The target was ribosome-recycling factor from Bifidobacterium longum.

Target sequence: MSLIDQAKEQMAKTVENTKENFSGIRTGRANPALLNGITVDYYGAPTPIKAVASIGVPEPRTLSVTPFDASQAGAVEKALRNSDLGISPNRDGNVIRLTMPELTEDRRKEYVKLAKGKAEDGKVAVRNIRRKTKETIDKAVKDGEMGEDEGDRLLKDLDKVTKSVTDEIDTLLETKQKEIMEV

Starting minibinder sequence: SLPMTPSERAHLRALERNIRRLRAALREEERRHGPRSPRTRRIRQDLADFQIAYRALMNHLRRRARRQ

Modelled complex:
């Protein structure tokens, strides 16, 4: 594995960690997974809601729950109302809607600041990987283990990879900021 | 030839569709990432959940048919 391939692998792990840190910023955006763990009494069997209803996201903060069997709509609504979800379902015929509370402006600012901090931490980690890799290349050239022309080429490749990865982190941040502003 | 309402038939068809999709997804995920990956385990749990609903509906329909 080349020095550049090793740097790329370490930087890719940093990007994945940054993605994971962003996912920890919960925005109140509607997600069918929020209904995991809710069960409905279905012919005497406690049955997960996803097996008795189709779950959709018609709008960023709205879950729609449509029972496969319309006769079960009352049971599904009751299960949602009695759950620890904390949102009152709104039933219209066979469709039950759950609307997530909107983020306050103060909460939005807090989440944007947190996201920016997590992105900066990721870029610092990427720059540290670049620095250590550069030191290794410079030492190999100085010790005569690598020609000066090859060292220059590797440093150019390293800078290219570093920019590509930091640009990727900036893109991830922009996407997360848009998500925060839309909820 | 089990008698069922249009609503029960719609649910049965939805259960069958989901079970087929989840079985295919499970085979693919097991092939790519093994039987113990978090994603494989989640798909297996989802499949089990739909199978619970399927059995509950079928048991209900069979009991009702015997009384008729």

Every structure and every effect on binding described here was computed from a model of the interface, and none was measured.

The first trial made Leu15→Phe in the binder's first helix, where leucine only grazed the target's Ala51. Carrying this substitution, the modelled complex appeared about as stable as the starting one, so leucine stayed. Phenylalanine reached target Tyr42, but binder His11 lost its hold on that ring while gaining a hydrogen bond to the backbone of target Phe68, and binder Ser7 stopped packing against target Asp69. The gains and losses may have cancelled.

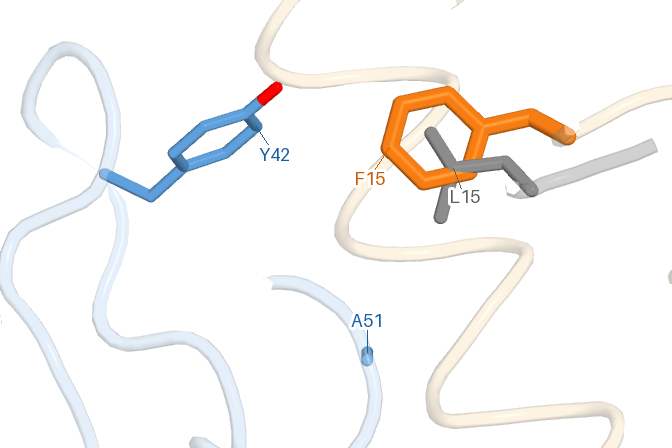
Leu15→Phe is shown with the old side chain in gray, the new one in orange, and target Tyr42 and Ala51 in blue. Each close-up shows one of several predicted models, with close polar atoms joined by dashes; some don't hold up in repeat predictions, and the text doesn't count them.

Phe50→Met changed a second-helix residue that lay against the target's Lys50 and Ala51. Basically, it pushed predicted binding downward. The binder could no longer be placed reliably, so there were no new contacts to read. A flexible methionine may have been a poor substitute for a broad, rigid ring.

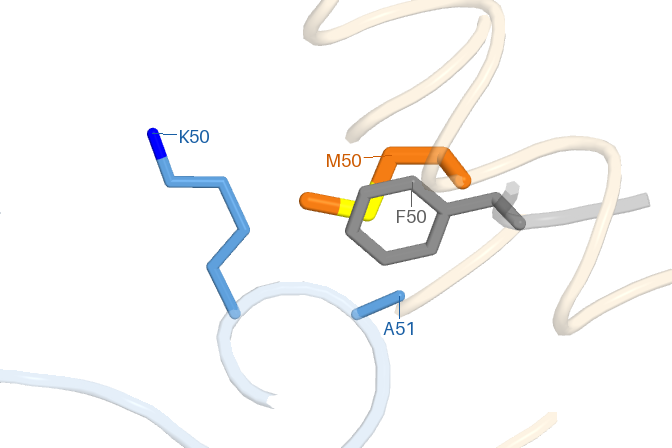
Phe50→Met is shown with target Lys50 and Ala51.

Ile52→Trp, also in the second helix, replaced a side chain that brushed target Pro46 and Thr47. It left the design an about equally good binder in the prediction, and was not kept. Tryptophan rested against target Ala45 and Thr47 and hydrogen-bonded to Thr47 and the Pro46 backbone. These added contacts did not explain the lack of benefit.

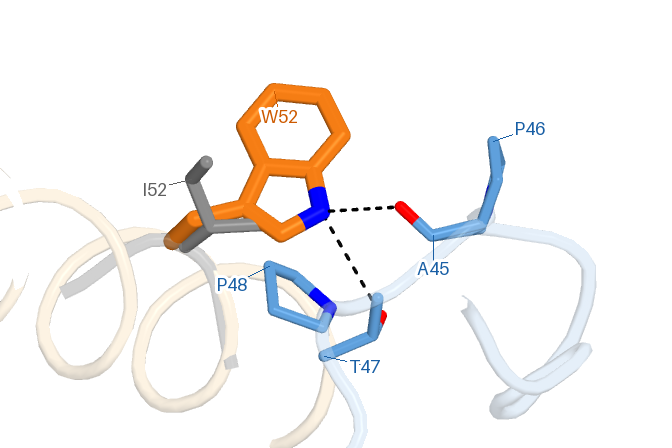
Ile52→Trp is shown with target Ala45, Pro46, Thr47 and Pro48, the old binder overlaid on the new pose.

His60→Val altered a residue late in the second helix that leaned on target Tyr43. The computed outcome for engagement of the target was a loss. No dependable arrangement of the complex emerged, but a short, branched valine plausibly matched the tyrosine less well than histidine's flat ring.

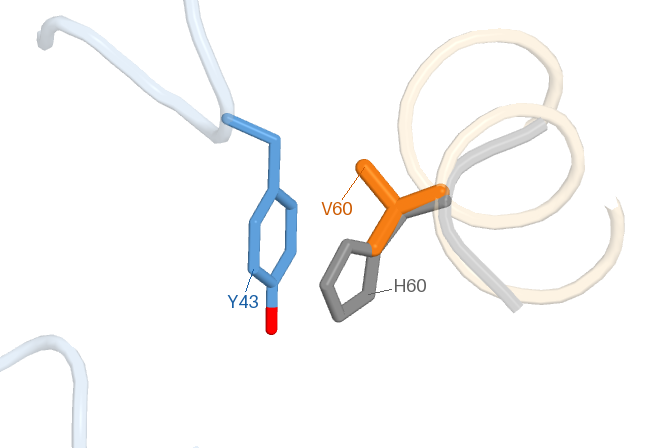
His60→Val is shown beside target Tyr43.

His60→Arg exchanged the same neighbour of target Tyr43 for a long, positively charged residue. The prediction: a worse binder. The binder's placement was again uncertain. Taken with valine, this suggested that the site preferred a compact ring, which greater reach could not replace.

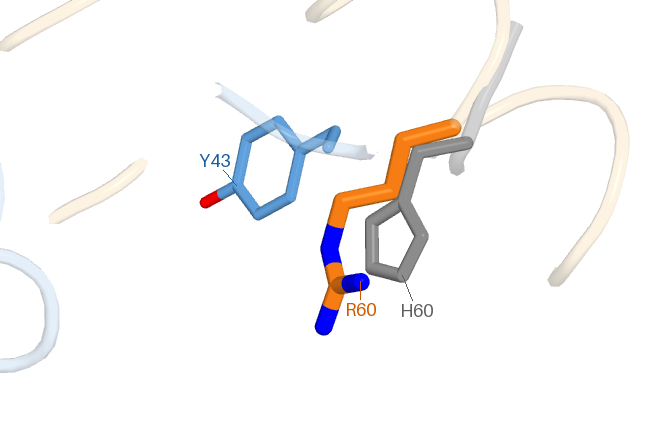
His60→Arg is shown beside target Tyr43.

Ala56→Val enlarged a second-helix residue that sat against target Tyr42. The model expected binding to rise, and this became the best design so far. Valine kept Tyr42 and also reached target Ala45, although binder Ser7 lost its packing against target Asp69. The extra methyl groups probably filled space between the two target side chains, burying more nonpolar surface.

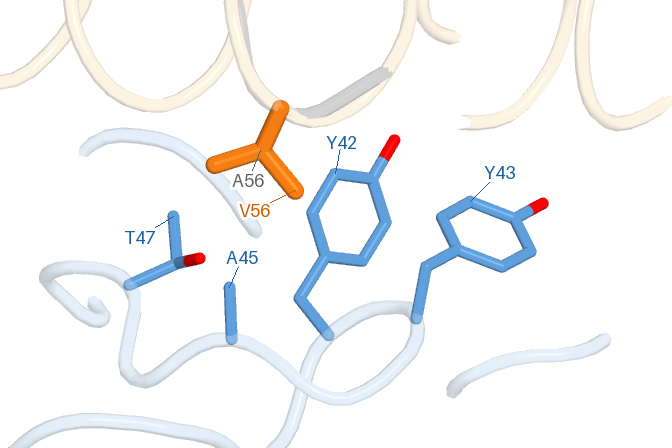
Ala56→Val is shown with target Tyr42, Tyr43, Ala45 and Thr47, the old binder overlaid on the new pose.

Asp49→Val removed a charge from the second helix, where aspartate touched target Pro48. With this substitution, the predicted complex appeared about as stable as the best design so far, and aspartate stayed. Valine contacted both Pro48 and Lys50 of the target. Covering the proline apparently did not require an acidic side chain.

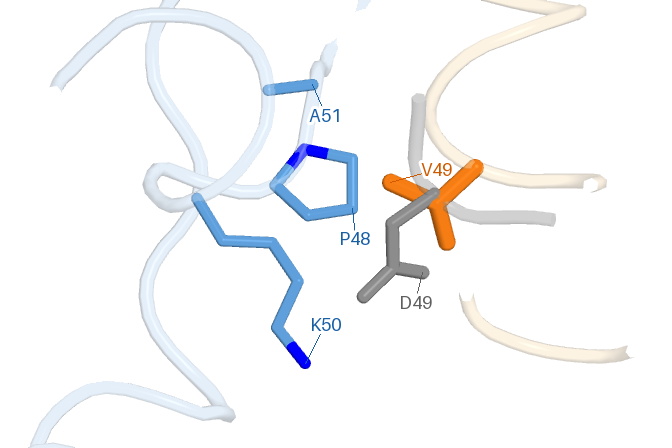
Asp49→Val is shown with target Pro48, Lys50 and Ala51.

Ala14→Ile added bulk in the first helix, where alanine met target Phe68. It moved predicted binding essentially nowhere and was set aside. Isoleucine met the same ring, while contacts slipped between binder His11 and target Asp69 and between binder Phe50 and target Lys50. Alanine may already have supplied the useful packing here.

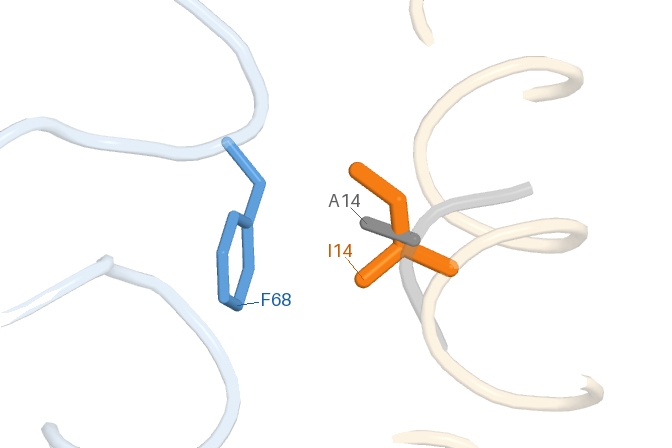
Ala14→Ile is shown beside target Phe68.

His11→Ala trimmed a first-helix residue that touched the target's Tyr42, Phe68 and Asp69 and hydrogen-bonded to Tyr42 and the Ala51 backbone. It left the design a stronger predicted binder and was carried forward with Val56. Alanine still touched Phe68 and Asp69, binder Leu15 gained contact with Phe68, and binder Leu57 parted from Tyr42. The smaller residue may have let the helix settle more comfortably. Burying a polar group also costs its interactions with water, which histidine's hydrogen bonds may not have repaid.

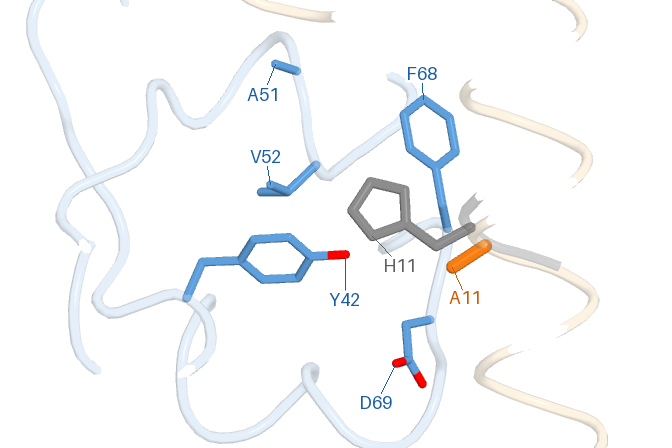
His11→Ala is shown with target Tyr42, Ala51, Val52, Phe68 and Asp69.

Ser7→Gly removed a side chain near the start of the first helix that, by this stage, hydrogen-bonded to target Asp69. The predicted outcome for engagement was an improvement, and glycine joined the best design so far. It only skimmed target Phe68 and Asp69. Binder Glu8 now lay against target Tyr43, while binder Ala11 and Leu15 lost their respective contacts with Asp69 and Phe68. Removing the serine perhaps freed the helix to shift toward Tyr43.

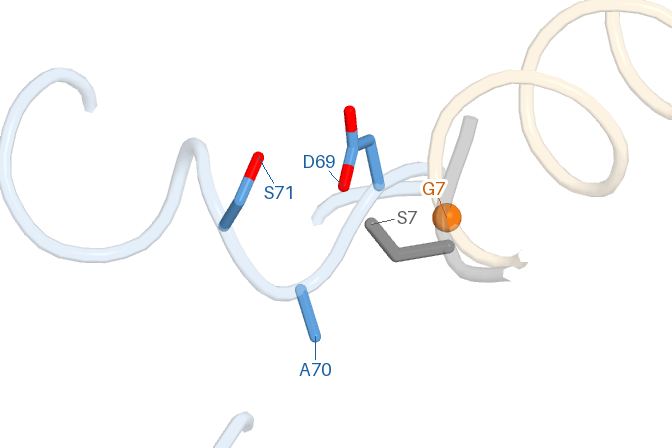
Ser7→Gly is shown with target Asp69, Ala70 and Ser71.

Asn18→Thr changed a first-helix residue in glancing contact with target Phe68. The computed result: a worse binder. Threonine found no lasting partner. Binder Asp46 gained a salt bridge to target Lys50, but binder Glu8 came away from target Tyr43 and binder Phe50 from target Phe68. Threonine branches close to the backbone, which suits helices poorly and may have disturbed this packing indirectly.

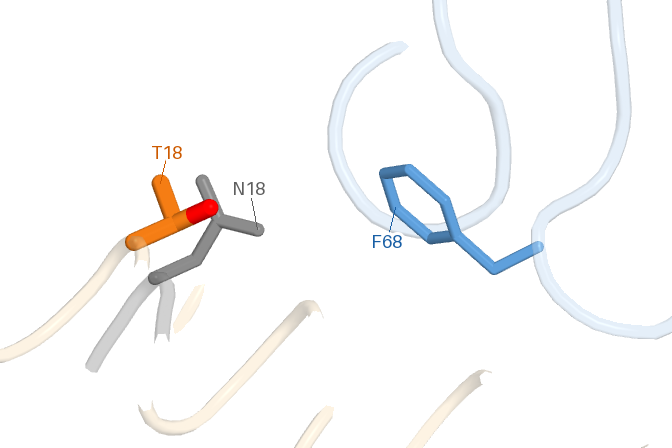
Asn18→Thr is shown beside target Phe68.

Gly7→Asn put a polar side chain where glycine lightly touched target Phe68 and Asp69. The model expected binding to fall. Asparagine made only faint contacts along the target loop from Phe68 to Ser71. Binder Ala11 and Leu15 regained their earlier contacts, and binder Glu8 lost target Tyr43. This reversal supported the idea that a side chain at position 7, whether serine or asparagine, held the helix in a less favourable position.

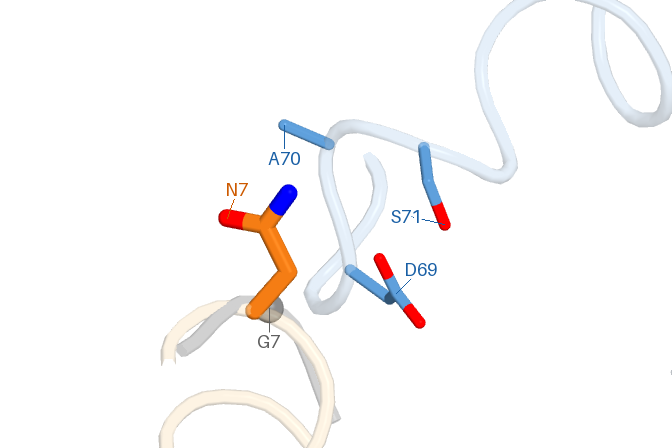
Gly7→Asn is shown with target Asp69, Ala70 and Ser71.

Arg32→Ala removed a charge at the far end of the first helix, where arginine had no persistent contact with the target. Carrying it, the modelled complex appeared about as stable as the best design so far, and arginine stayed. Alanine made no lasting contact either, so the position probably lay too far away to matter.

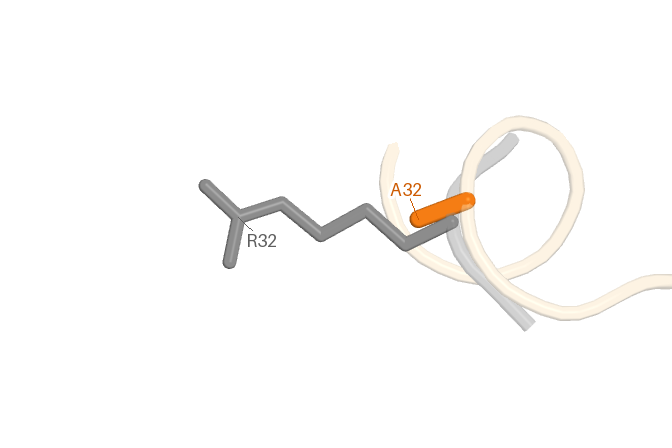
Arg32→Ala is shown with no target residue near enough to draw.

His60→Val was then tried in the updated binder, where histidine still rested on target Tyr43. Basically, it pushed computed binding downward. This time valine could be seen touching Tyr43, but binder Glu8 lost its contact with that ring. Histidine may have supported an arrangement in which both helices could reach the tyrosine.

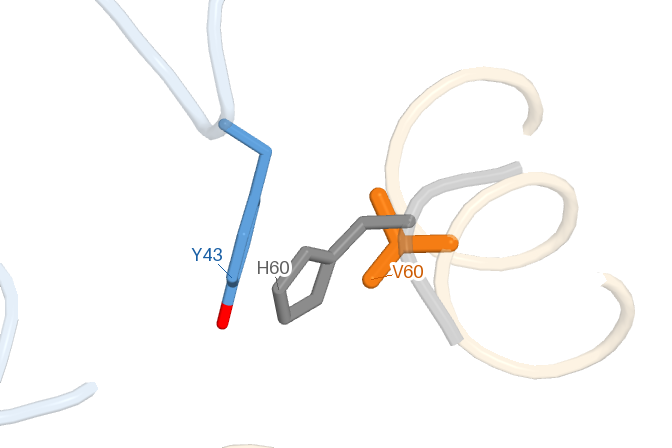
His60→Val is shown beside target Tyr43.

Ala14→Ile was also revisited, with alanine still against target Phe68. It left the binder about equally good in the prediction and was not adopted. Isoleucine kept the contact, and binder Asp46 formed a salt bridge with target Lys50. Neither the added bulk nor the charge pair seemed to bring a net gain.

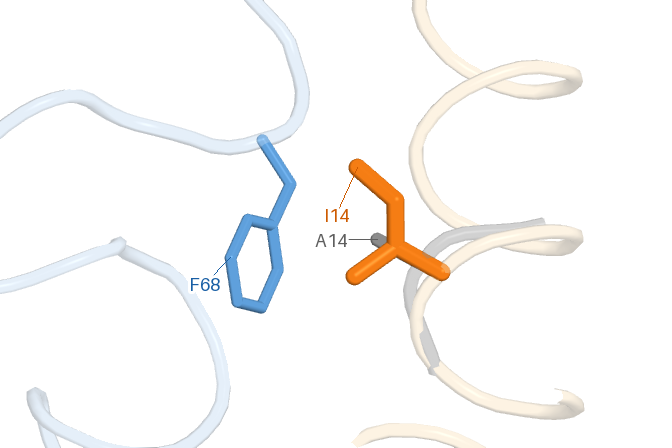
Ala14→Ile is shown beside target Phe68.

Ile43→Leu reshaped a second-helix side chain that had no regular partner on the target. The predicted outcome for engagement was essentially no change, so isoleucine remained. Leucine likewise stayed out of the interface, and such a conservative swap probably preserved the binder's fold.

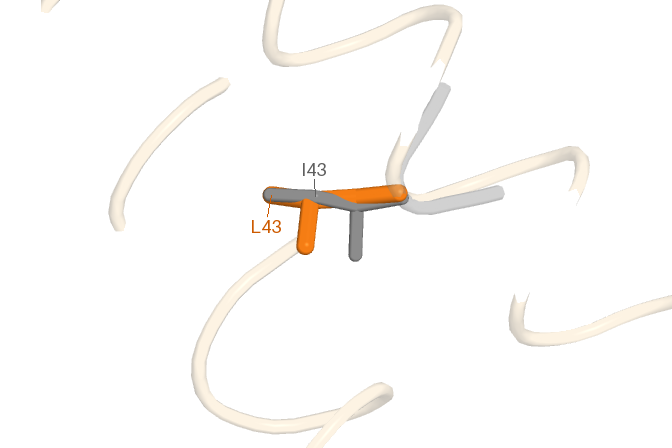
Ile43→Leu is shown with no target residue near enough to draw.

Glu8→Leu replaced the first-helix glutamate lying against target Tyr43. The model's call: a worse binder. Leucine still touched Tyr43, and binder Ile52 gained target Pro48, but binder Ala11 lost target Phe68. Glutamate's slender stem and polar tip may have fitted beside the tyrosine better than a branched, wholly nonpolar group.

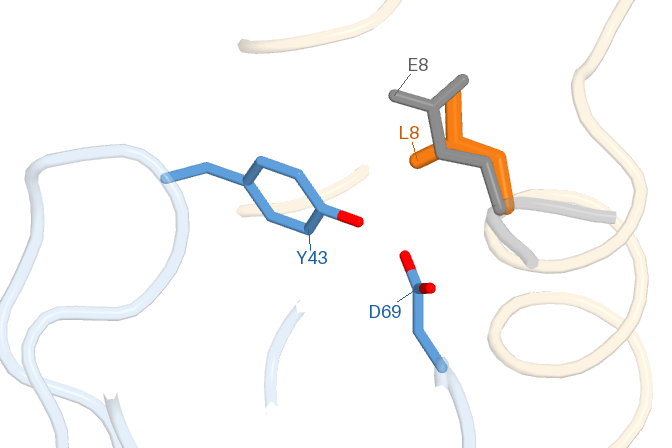
Glu8→Leu is shown with target Tyr43 and Asp69.

Ala14→Glu introduced a charge where alanine contacted target Phe68. The model expected binding to hold roughly level, and alanine stayed. Glutamate lay against the same ring, presumably using the carbons nearest its backbone, which would explain why alanine, isoleucine and glutamate fared alike.

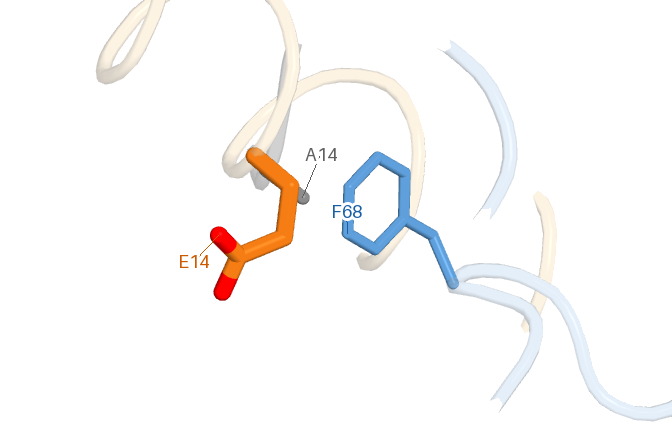
Ala14→Glu is shown beside target Phe68.

The best design overall combined Ala56→Val, His11→Ala and Ser7→Gly. It was predicted to bind far better than the starting design, and its interface was modelled with confidence.

Final sequence: SLPMTPGERAALRALERNIRRLRAALREEERRHGPRSPRTRRIRQDLADFQIAYRVLMNHLRRRARRQ

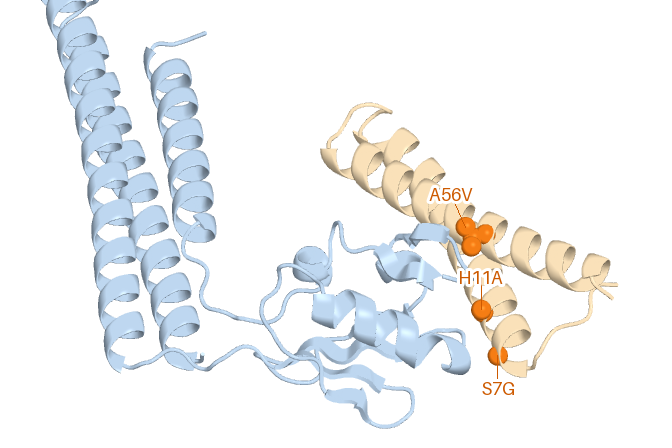
The whole final complex is shown with the target in pale blue, the binder in pale orange, and the side chains that differ from the start as orange spheres.

For this target, the predictions favoured close packing around its Tyr42, Tyr43 and Phe68 and the neighbouring Ala45, Pro48 and Ala51. On the binder's second helix, they preferred phenylalanine to methionine at position 50, against target Ala51 and Phe68, and valine to alanine at 56, against target Tyr42 and Ala45. At 60, beside target Tyr43, histidine's ring did better than valine or arginine. Binder Asp49, Ala53 and Leu57 completed this face, touching target Pro48, Ala51 and Tyr43 respectively, though positions 53 and 57 were never varied.

On the binder's first helix, the predictions favoured small residues facing the target's Phe68 loop, with glycine at 7 and alanine at 11, along with glutamate at 8 beside target Tyr43. Position 14 tolerated both bulk and charge. They argued against serine or asparagine at 7, leucine at 8, histidine at 11 and threonine at 18. Extra hydrogen bonds and salt bridges brought no dependable predicted gain, and the favoured side chains were those that seemed to let both helices sit against the target's aromatic rings.